# A minibinder for a bacterial MPN domain-containing protein

An arginine on a helix of the target, a bacterial MPN domain-containing protein, marked this binding site: a long, charged side chain beside a patch of leucines and valines. Variants of a 93-residue minibinder were ranked against this site, each step being compared with the current lead. All structures and effects on binding were computed rather than measured, and they may be mistaken.

Target sequence: MQHFTDEERGVIAQALEILERKLQGTTVLESPEAVRCYLRLQLGAESNEHFGMLFLDAKHRVLSFKRLFQGSIDSASVYPRVVVQEALACNAAAAIAVHNHPSGCVEPSRADSHLTAKLKDALSLVDVRLIDHIVVGTSRSYSFAESGLL

Starting binder: QDPNFLELEFVDSEGNRYEIIIDLNERKLYARKTSPERTLTYIYDVKTDERRVFDENGNEIPYDPSDPEVKGFLRIIRRVRRRGLRRYRRRNQ

Structure prediction before any mutation:
Amino acid sequence: MQHFTDEERGVIAQALEILERKLQGTTVLESPEAVRCYLRLQLGAESNEHFGMLFLDAKHRVLSFKRLFQGSIDSASVYPRVVVQEALACNAAAAIAVHNHPSGCVEPSRADSHLTAKLKDALSLVDVRLIDHIVVGTSRSYSFAESGLL
Amino acid sequence: QDPNFLELEFVDSEGNRYEIIIDLNERKLYARKTSPERTLTYIYDVKTDERRVFDENGNEIPYDPSDPEVKGFLRIIRRVRRRGLRRYRRRNQ
């Protein structure tokens, strides 16, 4: 169970609505900390693993965030076809993958690295650039791109 | 719907039909261009960044973007996005 009360969850939901409105059309380069905060609020407190995609246009402006999978997140549970279909549906040119670790330890696993490579290849086939994979917990996050792994 | 494949198609302004298969397991894109005179097959392997073109007899021909018969494969996903994305968004058929 997460450590948030129902009242605290309500405040988080309101914050997410505000961030969603502000992030519509905003470039990730202009607000990198706001994007990471948004992703932590979206997935960081989930009690099981969730996987989502933040889709971007050619100028890296935010198009949409989609939660796509939950449960043990790895190459067998994340279906690249679904990720590619969603990227095409919103006409994405780039994307950021995101998932949480309920433990709060955001260091990526070997399975996370394999998944990242698989998604990069799948998206490349349809001219969508995977620019980052971010692992989130409630209070911290890890970026594959900042670590030189993407 | 096979979770490992995606199928796309469009017809260009000259009437050539493009049938595209994306194989997510093999990490390859296949495209078949059909005109009244001939059929060409294009294979893109993302793992090696290799692009190959074959005629209807299976003979490999150069991938040359300046060749009018081959240039239709250049930026093929961009061409699909202009045509197929509207059809894709309105539900797959």
């Amino acid at each position: 169970m997460q450590h948030f009360t129902d009242e605290e969850r309500g405040v988080i939901a309101q914050a997410l609505e505000i961030l969603e409105r502000k992030l519509q059309g905003t470039t990730v380069l202009e607000s990198p900390e706001a994007v990471r905060c948004y992703l932590r609020l979206q997935l960081g407190a989930e009690s099981n693993e969730h996987f989502g995609m933040l889709f971007l246009d050619a100028k890296h402006r935010v198009l949409s965030f989609k939660r796509l999978f939950q449960g043990s997140i790895d190459s067998a549970s994340v279906y690249p076809r679904v990720v590619v279909q969603e990227a095409l549906a919103c006409n994405a040119a780039a994307a950021i993958a995101v998932h949480n670790h309920p433990s709060g330890c955001v260091e990526p696993s070997r399975a996370d690295s394999h998944l990242t490579a698989k998604l990069k290849d799948a998206l490349s086939l349809v001219d969508v650039r995977l620019i980052d994979h971010i692992v989130v917990g409630t209070s911290r996050s890890y970026s594959f791109a900042e670590s030189g792994l993407l | 719907q096979d979770p490992n494949f995606l199928e796309l198609e469009f017809v260009d302004s000259e009437g050539n039909r493009y049938e595209i298969i994306i194989d997510l397991n093999e990490r390859k894109l296949y495209a078949r261009k059909t005109s009244p005179e001939r059929t060409l097959t294009y294979i893109y392997d993302v793992k090696t960044d290799e692009r190959r073109v074959f005629d209807e007899n299976g003979n490999e021909i150069p991938y040359d973007p300046s060749d009018p018969e081959v240039k239709g494969f250049l930026r093929i996903i961009r061409r699909v996005r202009r045509r197929g994305l509207r059809r894709y968004r309105r539900r797959n058929q």

Both chains had an arginine at position 81, distinguished here as target R81 and binder R81.

## The first strand, the helix and the chain ends

The first step paired the binder mutations L6Y and I77T and was predicted to be very harmful. In the starting design, L6 on the first strand lay against target V84 and Q85, while I77 on the helix met target V126 and D127. The variant could not be placed reliably on the target, and neither mutation could be singled out as the cause.

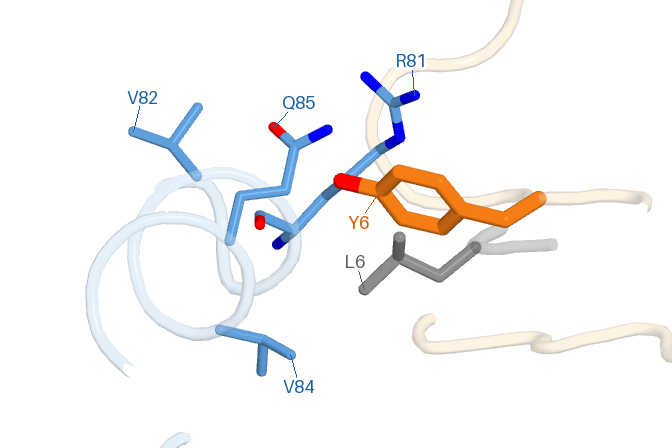
L6Y overlaid on the earlier pose near target R81, V82, V84 and Q85, with the old side chain gray, the new one orange and target residues blue. Here and below, any dashes link polar atoms that lie close in one sampled model; the description keeps to bonds found in a majority of the models.

Q1Y with R89I was predicted to be neutral. The tyrosine rested against target R81 where the glutamine had made a hydrogen bond, and binder position 89 lost its contact with target A89. Neither mutation was kept.

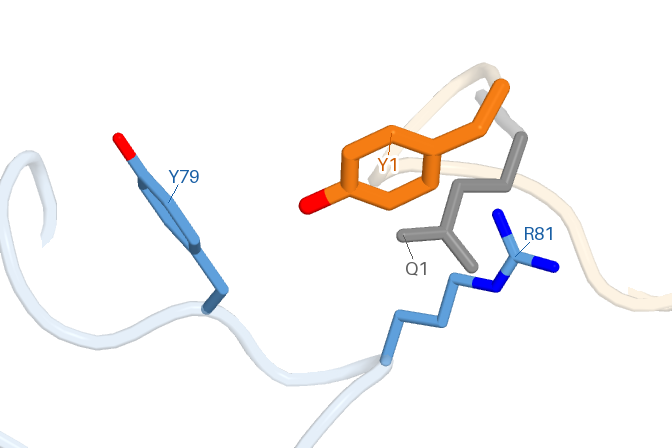
Q1Y beside target Y79 and R81.

R78Q, on the binder helix, was predicted to be harmless but brought no gain. Both side chains only grazed target D127, which suggested that the positive charge contributed little. The starting design remained the current lead.

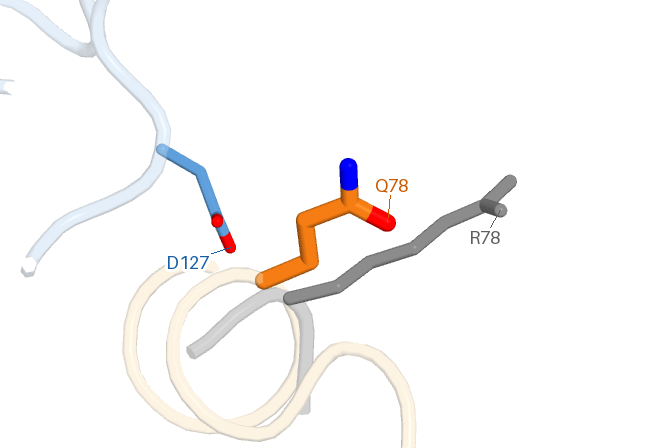
R78Q beside target D127.

Combining I77L with R81N was predicted to impair binding severely. Binder R81 had lain along target L88 and formed hydrogen bonds to the backbone of target A92 and V126. Asparagine was probably too short to do the same, but the variant gave no dependable pose, and I77L may have shared the blame.

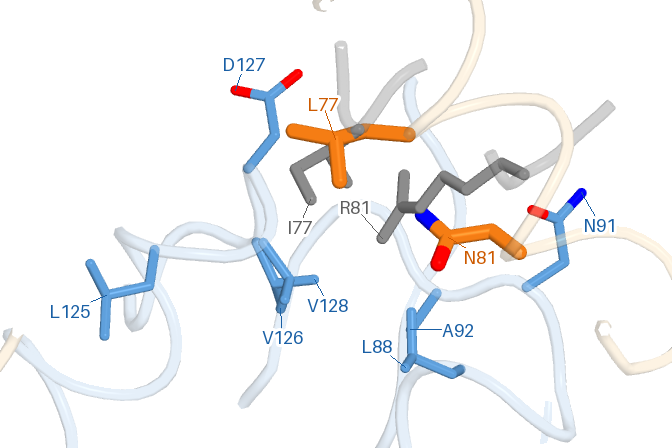
Binder R81N and I77L near target L88, N91, A92 and L125 through V128.

## The sheet and its loops

L24F on its own was predicted to strengthen binding greatly. The leucine, in a binder loop, had touched target P80, R81 and A122. Phenylalanine kept these partners and also reached target V84, which binder L6 ceased to touch. The larger ring probably filled the space between the target helices more completely, burying more nonpolar surface. This variant became the current lead.

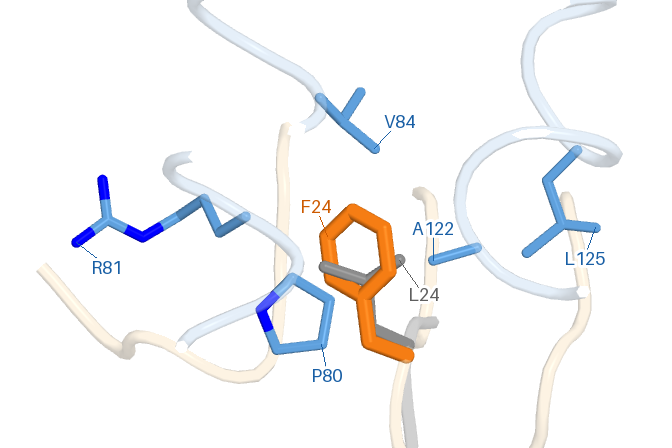
L24F among target P80, R81, V84, A122 and L125.

A variant carrying F24A and V46E was predicted to bind far more weakly. The contacts of the ring vanished, as did those of binder loop residue V46 with target D121 and L125, and the binder adopted a different pose. Removing the ring and bringing a negative charge near target D121 were both plausible causes.

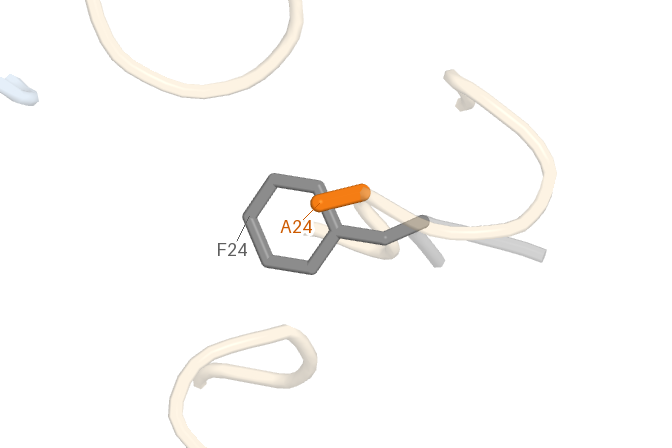
F24A with the old binder superimposed on the new pose and no target residue near enough to draw.

The mutation I22Y, on the second strand, was predicted to be highly deleterious. The isoleucine had sat against target L125, and with tyrosine no convincing complex emerged. The spot may have lacked room for a long aromatic side chain with a polar tip.

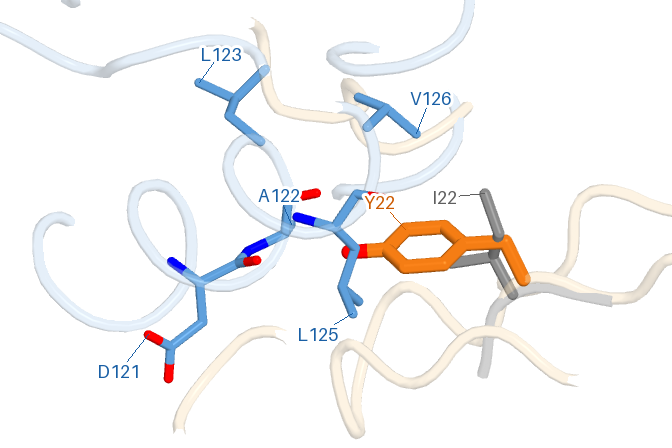
I22Y overlaid on the earlier pose near target D121, A122, L123, L125 and V126.

K47R and R87E together were predicted to improve binding, and both were carried forward. Neither of these binder loop positions had been in steady contact with the target. Afterwards R47 just brushed target D121, while E87 still had no lasting partner. A better match of charges was possible, but the contacts did not explain the gain.

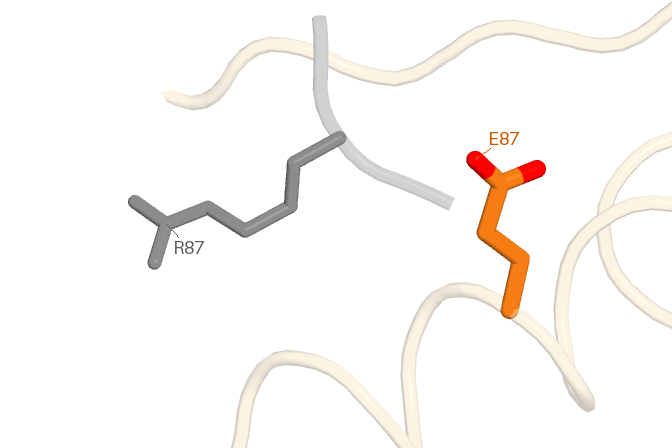
R87E with the old binder superimposed on the new pose and no target residue within drawing range.

## The N-terminal segment and the helix face

The next step, F5R with L85V, was predicted to be beneficial. On the first strand, F5 had only skimmed target R81, whereas R5 made a backbone hydrogen bond with it. In the loop after the binder helix, V85 leaned on target L88 as the leucine had. The new bond may have helped, although the mutations were not tested separately. Both entered the current lead.

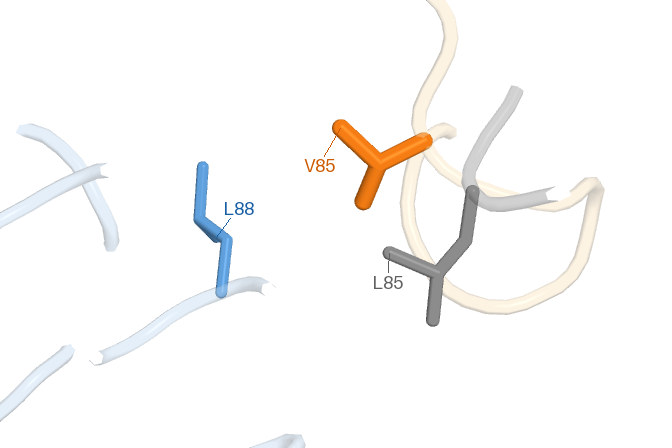
L85V against target L88.

P3T with I77V was predicted to weaken binding sharply. Binder T3 still touched target Y79 but lacked the backbone-to-backbone hydrogen bond that P3 had made with target R81, perhaps because proline had held the loop in shape. Binder V77 retained the contact with target V126. Elsewhere, binder R81 and E87 lost the hydrogen bonds they made in the current lead to target N91 and Q85, respectively, and binder V85 came away from target L88. The damage could not be assigned to either mutation alone.

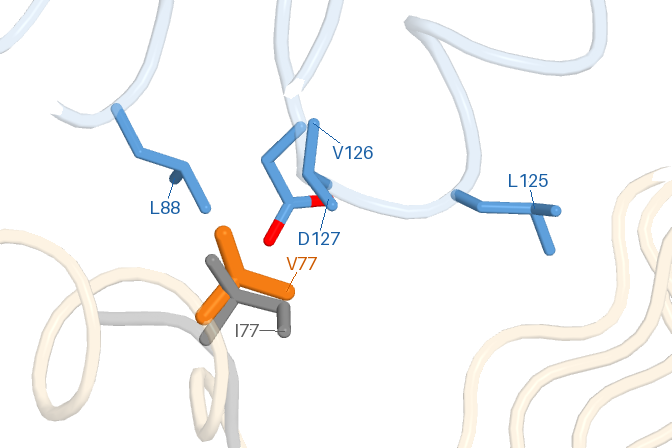
I77V near target L88, L125, V126 and D127.

By itself, I77K was predicted to be neutral, and it was not adopted. The lysine lay against target L125 in place of V126. Binder R81 traded its hydrogen bond to the backbone of target V126 for one to that of N91, and gained packing against V126 and D127, while binder L6 and E87 let go of target Q85. Gains and losses may have cancelled. Isoleucine was apparently not essential at position 77, a reason for caution in blaming that position for the earlier paired results.

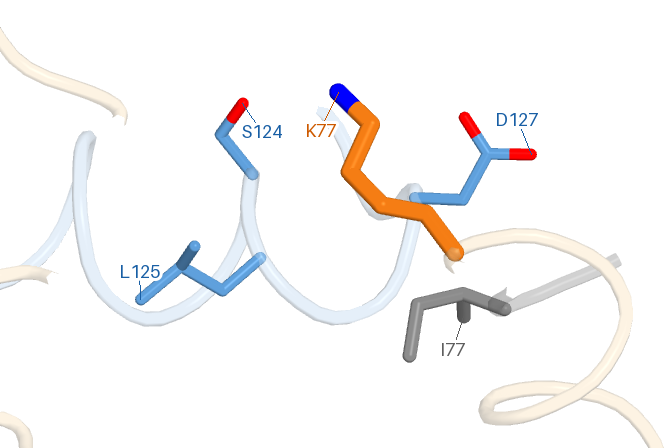
I77K near target S124, L125 and D127, with the old binder superimposed on the new pose.

With L6M and V46A, the binder was predicted to bind more weakly. L6 had rested on target R81 and Q85, but methionine made only glancing contact with target V84, Q85 and L88, and the bond from binder E87 to target Q85 disappeared. Binder A46 still met target D121 and L125. Looser packing at either position could have accounted for the decline.

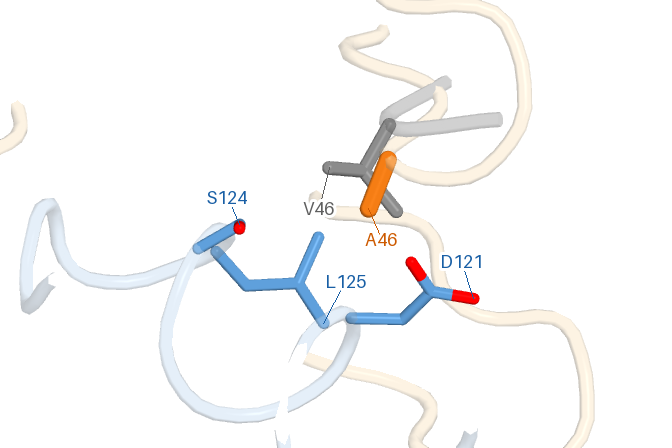
V46A beside target D121, S124 and L125.

The single mutation L6F was predicted to impair binding. The ring kept target R81 and Q85 and added V84 and L88, and binder I77 gained target D127, so wider contact did not mean a better design. Binder E87 lost its bond to target Q85, but that had also happened with the neutral I77K. The contacts left this result unexplained.

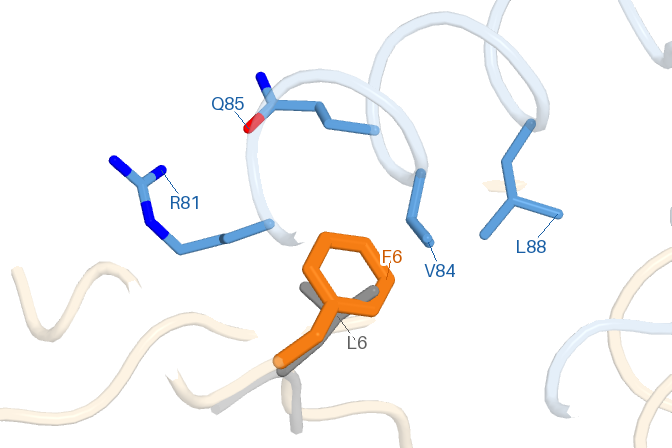
L6F against target R81, V84, Q85 and L88.

Introducing D2P and R81H was predicted to be very harmful. Histidine preserved the packing on target L88 and the hydrogen bond to N91, but not the arginine's bonds to the backbone of target A92 and V126. Exposed backbone carbonyls are good partners for the tip of an arginine, and histidine probably could not reach them. D2P may also have mattered: binder position 2 lost its faint contact with target R81, and neighbouring P3 no longer touched target Y79.

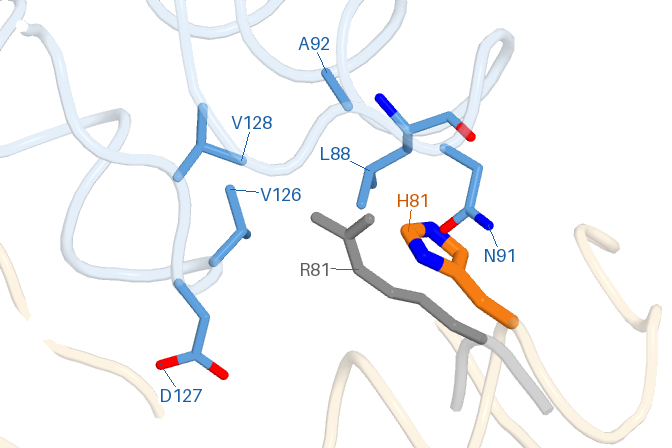
Binder R81H near target L88, N91, A92, V126, D127 and V128.

## The patch around target D121 and L125

Y44W with V46E was predicted to weaken binding greatly. Binder Y44, on the fourth strand, had pressed against target L125, and V46 against both D121 and L125. No reliable pose was found for the variant. As in the earlier step containing V46E, repulsion from target D121 was a reasonable suspicion, though the bulk of tryptophan could also have interfered.

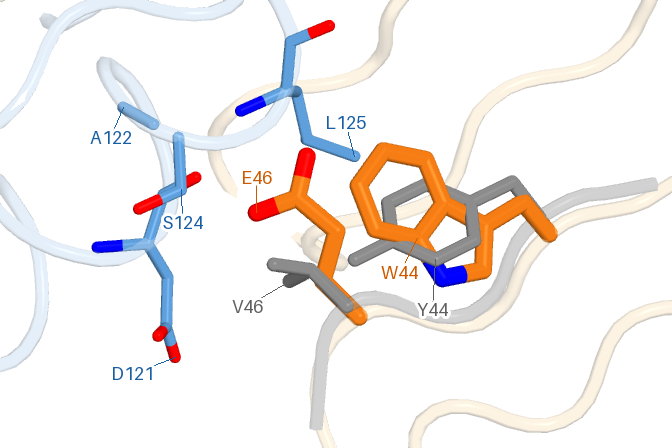
V46E and Y44W overlaid on the earlier pose near target D121, A122, S124 and L125.

The pair L29P and V46S was predicted to be strongly deleterious, leaving no trustworthy placement on the target. Binder L29 had made only slight contact with target L125, but it belonged to the third strand, where proline, lacking a backbone NH, could have disrupted the sheet. Serine would also have offered target L125 less nonpolar surface than valine did.

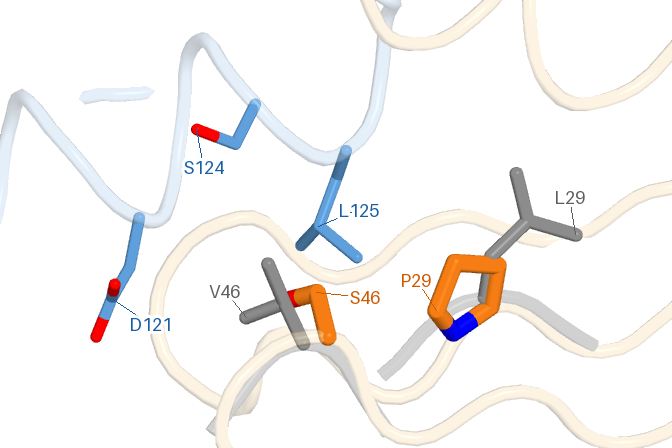
V46S and L29P overlaid on the earlier pose near target D121, S124 and L125.

## The interface as a whole

The best design carried F5R, L24F, K47R, L85V and R87E. It was predicted to bind much more tightly than the starting design, and its interface was modelled with confidence.

Final binder: QDPNRLELEFVDSEGNRYEIIIDFNERKLYARKTSPERTLTYIYDVRTDERRVFDENGNEIPYDPSDPEVKGFLRIIRRVRRRGVREYRRRNQ

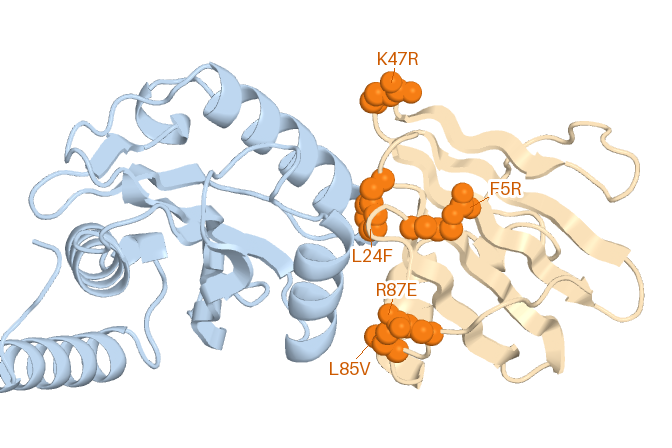
The final complex, with the target pale blue, the binder pale orange and the side chains that differ from the start as orange spheres.

The predictions favored a binder that surrounded target R81. Phenylalanine at binder position 24, against target P80, R81, V84 and A122, was the one gain traced to a single mutation. Binder Q1, P3 and R5 supplied hydrogen bonds to target R81, L6 packed against it, and in the final model E87 formed a salt bridge with it.

Around target L125, the favored design placed compact nonpolar side chains at binder positions 22 and 46 and tyrosine at 44, with binder R27 pairing with target D121. Along the helix, it kept a long hydrogen-bond donor, binder R81, reaching the backbone of target A92 and V126, with binder V85 covering target L88. Binder position 77 accepted lysine as well as isoleucine, and positions 1, 78 and 89 tolerated the mutations tried.

The predictions argued directly against tyrosine at binder position 22 and phenylalanine at 6. On the less certain evidence of paired mutations, they also favored keeping proline at 3 and avoiding a shorter side chain at 81, an acidic or smaller one at 46, and proline within the third strand.